The target was the HTH LytTR-type domain-containing protein: MKVEVHIDPHFQEEAVTITAPTLSARVEQVRDFVEMLDQKERLRAKKEGETYLVEARLFHRFYIENRQVVGETKDDHFILTGPLYQVSEDLPSYFLKISQSEIINTKEIDHLHFTTSGSVQIYLKNGSLAYSSRRYLKAIKEKLS

The starting minibinder was: GEWTYTLNLPNGYTVTVSAEADDEDPDDFEDEIEVRFGSSDIEVFGLDINQDKDDDGDVKTTITIIVKYDGKIYTITVIYSSKKKEFTFTATVQ

The structures and binding effects below, however plausible, were computed rather than measured.

The first candidate, I33N+S40Q, was predicted to be a neutral change. Binder N33, in strand 3, kept the backbone hydrogen bond and packing with target F114, while loop residue Q40 lost touch with target K107. Backbone pairing needs no particular side chain, which may explain the tolerance, though the pose also shifted. The starting design remained the current lead.

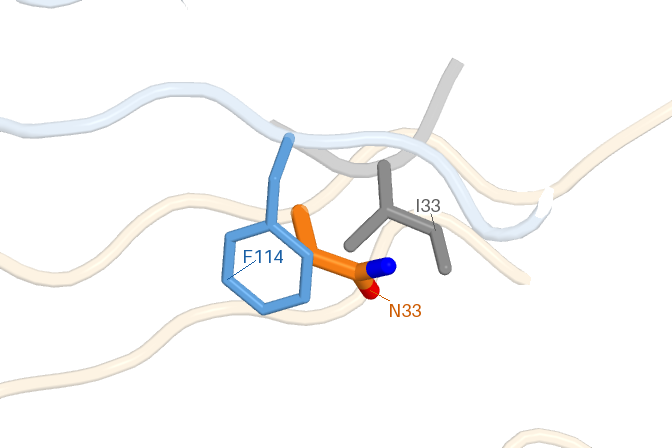
I33N beside target F114, with the old side chain in gray, the new one in orange and the target residue in blue. In every panel, a dashed line is a polar contact in that particular model; the discussion ignores those that don't recur across predictions.

With N11P+I33W introduced, the predicted affinity fell. Binder N11 had rested against target L23, and I33 had paired with target F114. The mutant could not be placed reliably on the target, so there were no new contacts to interpret, and neither mutation could be blamed alone.

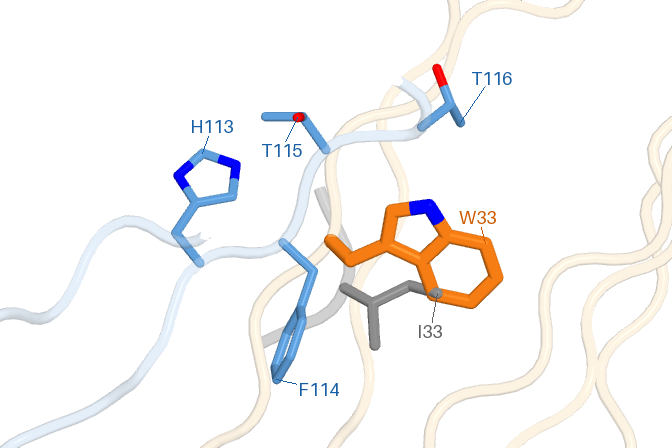
I33W with target H113, F114, T115 and T116.

The V44F substitution greatly enhanced the modelled affinity. In binder strand 4, valine had contacted target T106 and I109, whereas phenylalanine reached target L96, I109, L112 and L137. The larger ring probably filled a hydrophobic patch that valine left partly uncovered. Binder F37 and L47 also gained backbone hydrogen bonds with target D110 and K138, respectively. This became the current lead.

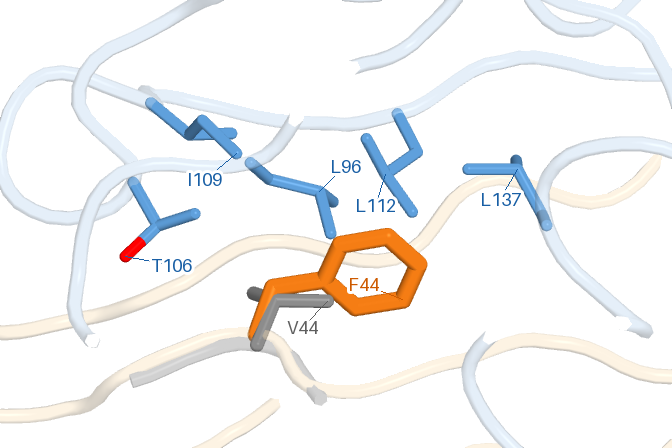
V44F among target L96, T106, I109, L112 and L137.

L47V was predicted to give a worse binder. Leucine, also in binder strand 4, had touched target F114, V120 and L137. Valine kept F114 and L137 but lost V120 and the backbone bond with target K138, suggesting that it was too short for this site.

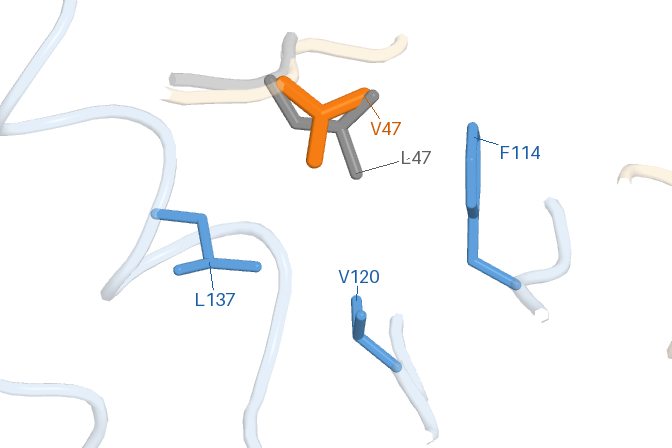
L47V facing target F114, V120 and L137.

With F29P in place, the computed affinity rose. The phenylalanine in this binder loop had only grazed target T116. Afterwards, the backbones of binder P29 and D31 both hydrogen-bonded to that threonine. Proline restricts the backbone and may have held the loop in a suitable shape. F29P joined V44F in the current lead.

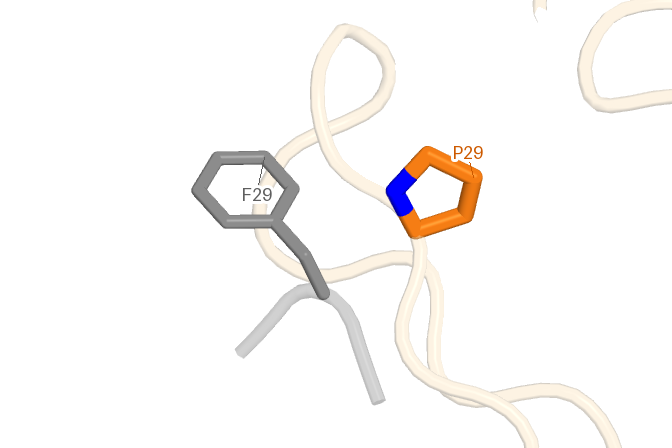
F29P, with no target residue near enough to be drawn.

The L47Y substitution sharply reduced the predicted affinity. Tyrosine met the same target residues as leucine, F114, V120 and L137, but backbone bonds from binder D31 to target T116 and from binder F37 to target D110 disappeared. The bulkier, more polar ring may have fitted only at the expense of other parts of the interface.

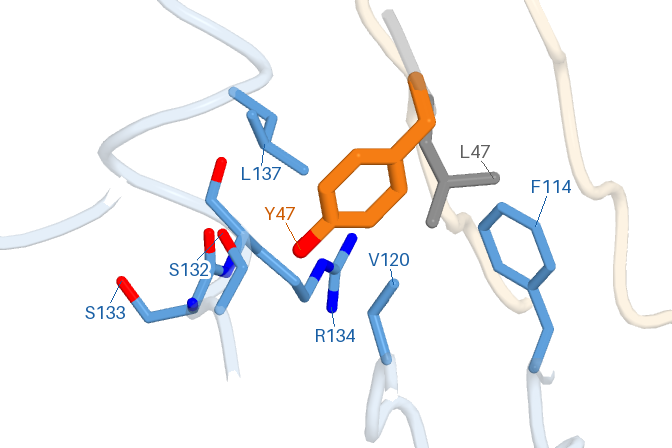
L47Y with target F114, V120, S132, S133, R134 and L137.

V35F came out as a much worse binder in the prediction. This binder strand 3 position kept its backbone bond with target L112, but its packing moved from L112 to target F114. Binder F37 also lost target L112, and binder D31 lost target T116, so the ring may have crowded its neighbors.

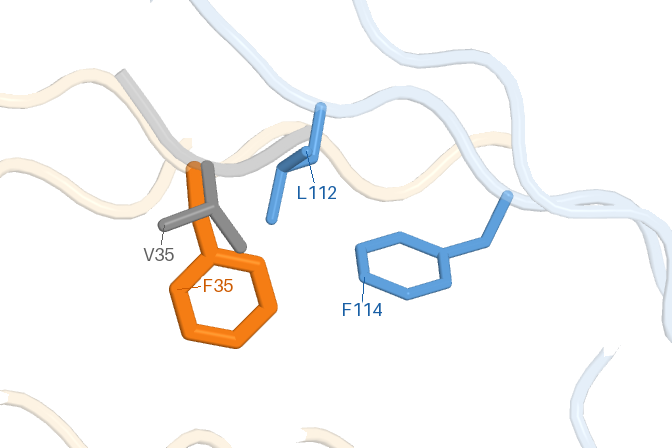
V35F beside target L112 and F114.

With F45L introduced, the expected affinity held steady. Leucine in binder strand 4 lay against target L144 just as phenylalanine had, so an aromatic ring seemed unnecessary. The current lead kept F45.

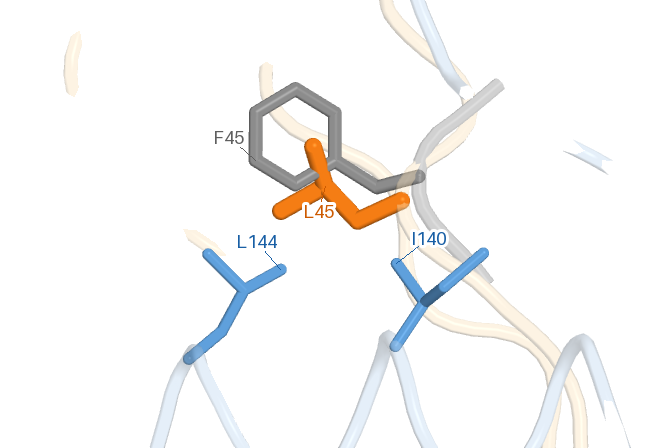
F45L near target I140 and L144.

The F45A substitution was also neutral for predicted affinity. Alanine only brushed target I140, K141 and L144, giving up the firmer contact with L144. Together with the leucine result, this suggested that binder position 45 contributed little despite sitting at the interface. It was not carried forward.

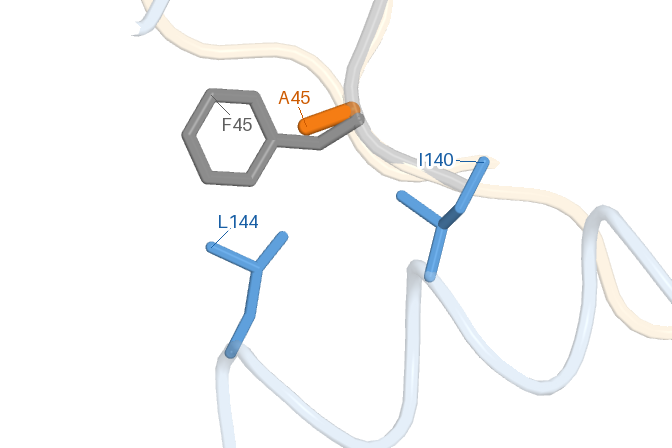
F45A near target I140 and L144.

E30L+I49Q was predicted to make a better binder. Binder E30 had hydrogen-bonded to target S117, whereas L30 lay against target T115 and T116 and took over the backbone pairing with T116 from binder D31. In binder strand 4, I49 had touched target F114, T116 and R134; Q49 hydrogen-bonded to R134 and the T116 backbone. Binder D28 also gained a hydrogen bond to target T116. This comparison could not divide the credit, and both mutations entered the current lead.

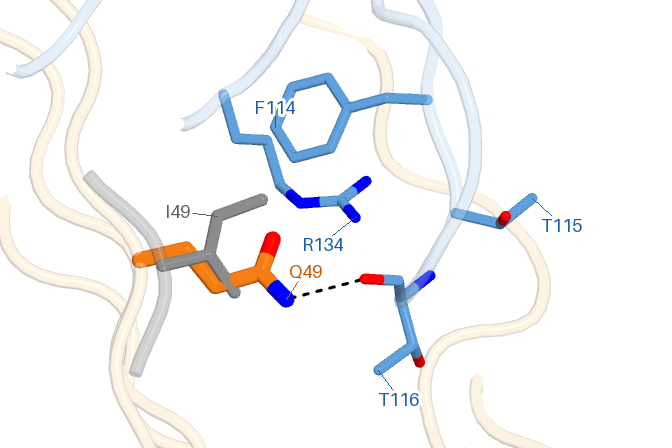
I49Q with target F114, T115, T116 and R134.

With D27E added, the modelled affinity stayed about level. Either acid in this binder loop made only glancing contact with target T116. A salt bridge appeared between binder D48 and target K141 without evident benefit, and the current lead kept D27.

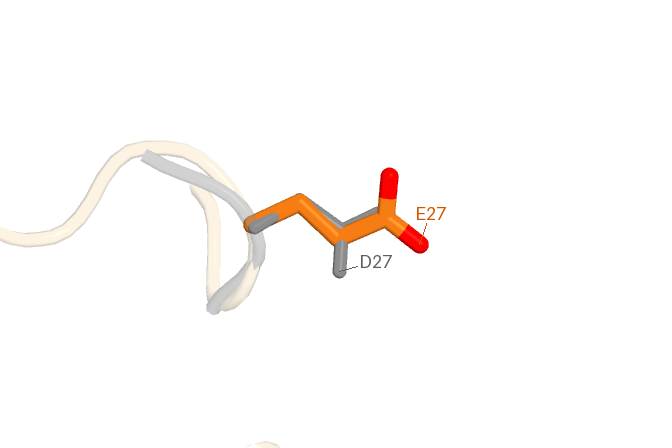
D27E, with no target residue close enough to be shown.

The F37M+I63K pair greatly reduced the computed affinity. Binder F37 had contacted target I109, H111 and L112 and paired with the D110 backbone, but methionine retained only I109. In binder strand 5, K63 lost the contact that isoleucine had made with target F114. The pose shifted, and the binder loop lost bonds to target T116. A charge in a hydrophobic spot was a plausible cause, but the mutations were not separated.

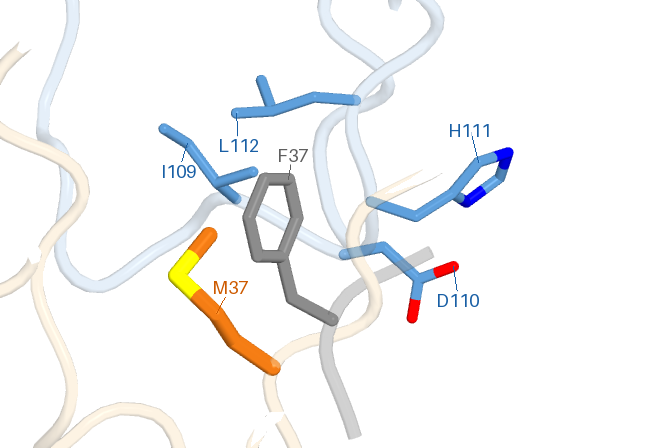
F37M alongside target I109, D110, H111 and L112.

F37L alone was predicted to give a worse binder. Leucine preserved the backbone bond with target D110 and the contact with I109, but no longer reached target H111 or L112. The broad aromatic face apparently covered this stretch better than a smaller aliphatic group could.

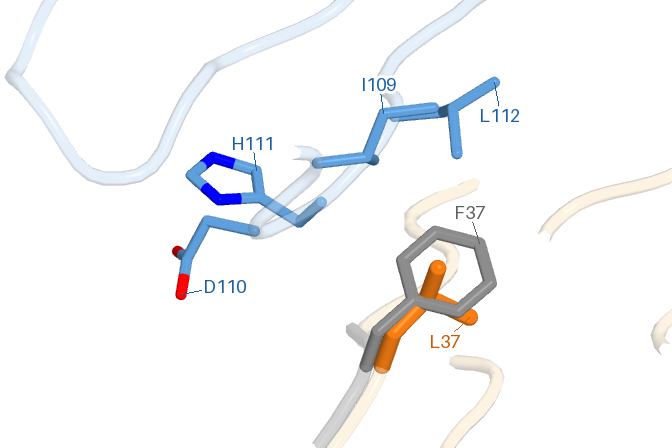
F37L alongside target I109, D110, H111 and L112.

With I66T introduced, the expected affinity hardly moved. Isoleucine in binder strand 5 had leaned on target K141, and threonine hydrogen-bonded to it instead. Lysine offers both a hydrocarbon stem and a polar tip, so this may have been an even trade. The current lead kept I66.

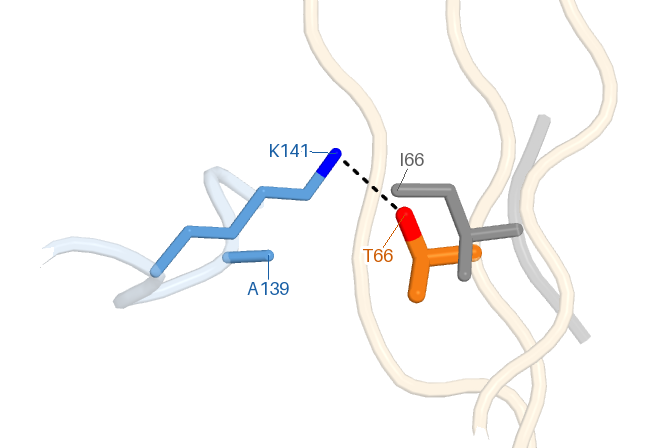
I66T near target A139 and K141.

The V35F substitution, tried again with E30L+I49Q now present, was neutral for modelled affinity. As before, packing moved from target L112 to F114 while the backbone bond survived, but this time no contacts were lost elsewhere. The altered grip on target T116 may have accommodated the ring better, so its cost seemed to depend on the background. V35 stayed in the current lead.

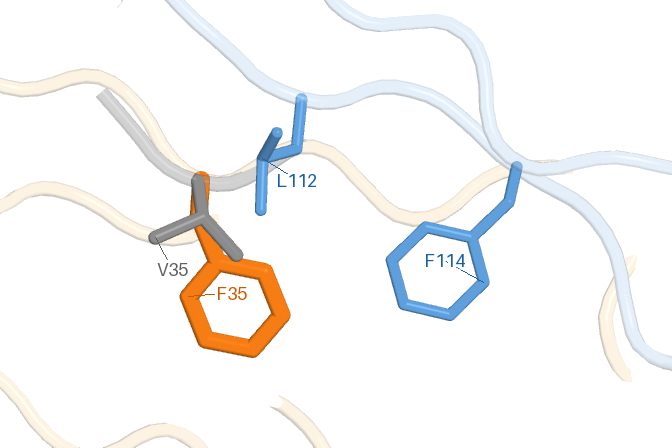
V35F next to target L112 and F114.

L30H was computed to give a far worse binder. Histidine only skimmed target T116 and S117, losing leucine's packing and backbone bonds. Binder D28 and P29 also let go of target T116, and the backbone pairing returned to binder D31. One side chain thus appeared to influence how the whole loop sat.

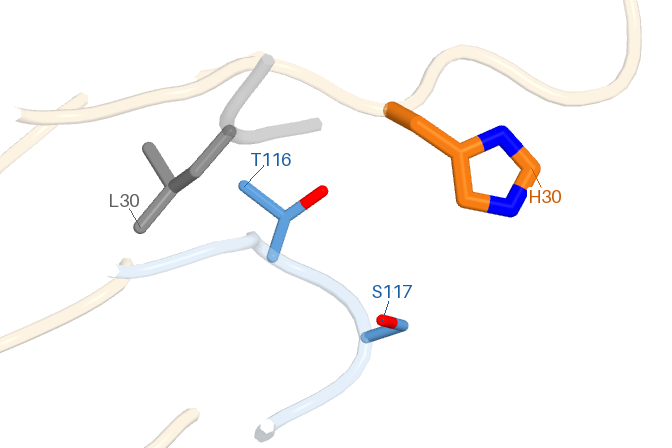
L30H near target T116 and S117, with the old binder laid onto the new pose.

With D70Y in place, the predicted affinity was essentially unchanged. Aspartate in this binder loop had no stable target partner, while tyrosine reached target R31. That extra contact was perhaps too peripheral to matter, and the mutation was not kept.

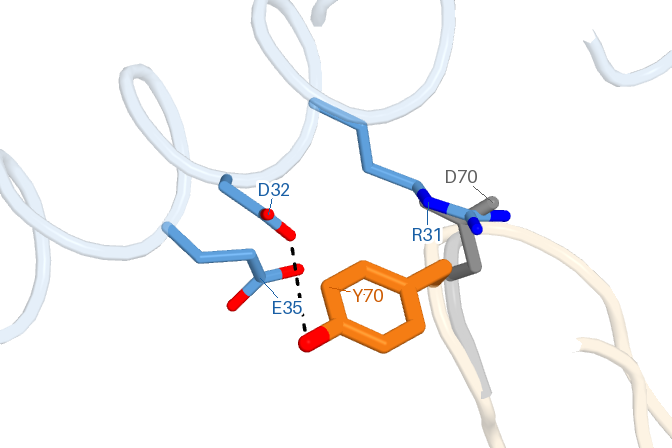
D70Y near target R31, D32 and E35, with the old binder superimposed on the new pose.

The L30E substitution strongly reduced the expected affinity. The restored glutamate hydrogen-bonded to target T115 and S117, yet binder residues 28 to 30 lost their hold on target T116. Because Q49 remained, this reversion isolated leucine as important in the current lead. Whether Q49 helped by itself stayed unresolved.

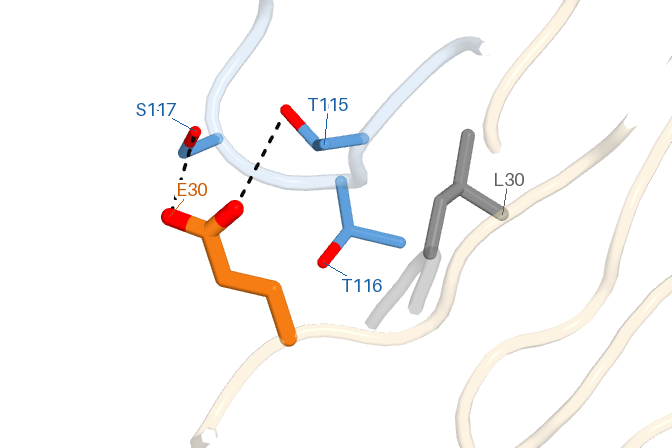
L30E with target T115, T116 and S117, with the old binder overlaid on the new pose.

I33L+I63Y was predicted to give a much worse binder. Binder L33 kept the backbone bond and packing with target F114, but Y63 left F114 and only just reached target R134. The binder loop again lost contacts with target T116. The contacts cast more suspicion on the tyrosine, although neither mutation was tested alone.

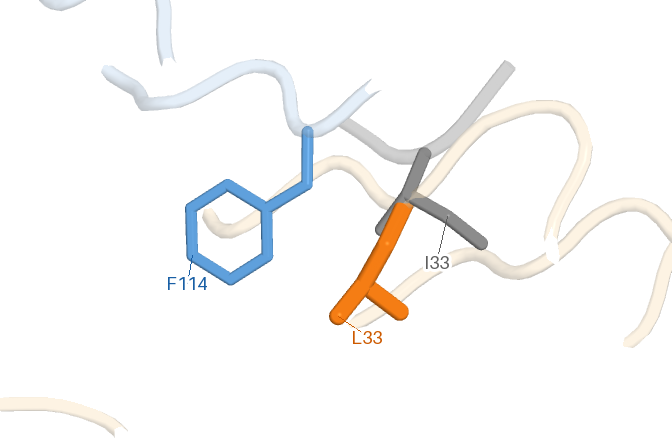
I33L beside target F114.

The best design overall carried F29P+E30L+V44F+I49Q and was predicted to bind far better than the start, with a confidently modelled interface. Its sequence was: GEWTYTLNLPNGYTVTVSAEADDEDPDDPLDEIEVRFGSSDIEFFGLDQNQDKDDDGDVKTTITIIVKYDGKIYTITVIYSSKKKEFTFTATVQ

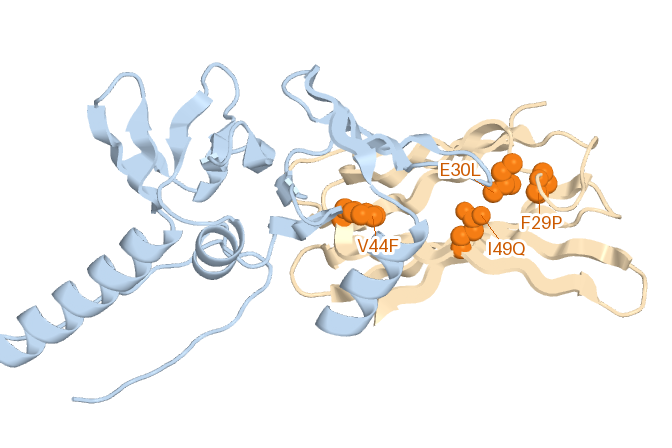
The whole final complex, with the target in pale blue, the binder in pale orange and the side chains that differ from the start as orange spheres.

The predictions favored a binder whose strand 3 paired with the target backbone, through binder I33, V35 and F37 opposite target F114, L112 and D110, with well-sized hydrophobic groups alongside. Phenylalanine suited binder position 44, against target L96, I109, L112 and L137, and beat leucine at binder position 37. Binder position 47 preferred leucine to both smaller valine and larger tyrosine. Valine was the safer choice at binder position 35, as was isoleucine at 63, although replacements at 63 were only tested in pairs.

At the target loop around T116, the predictions favored proline at binder position 29 and leucine at 30, accompanied by hydrogen bonds from binder D28 and Q49. Binder positions 27, 45, 66 and 70 were indifferent to the mutations tried. The changes to avoid, by these predictions, were histidine or glutamate at binder position 30, resizing L47, shrinking F37, and generally any mutation that pulled the binder loop off target T116.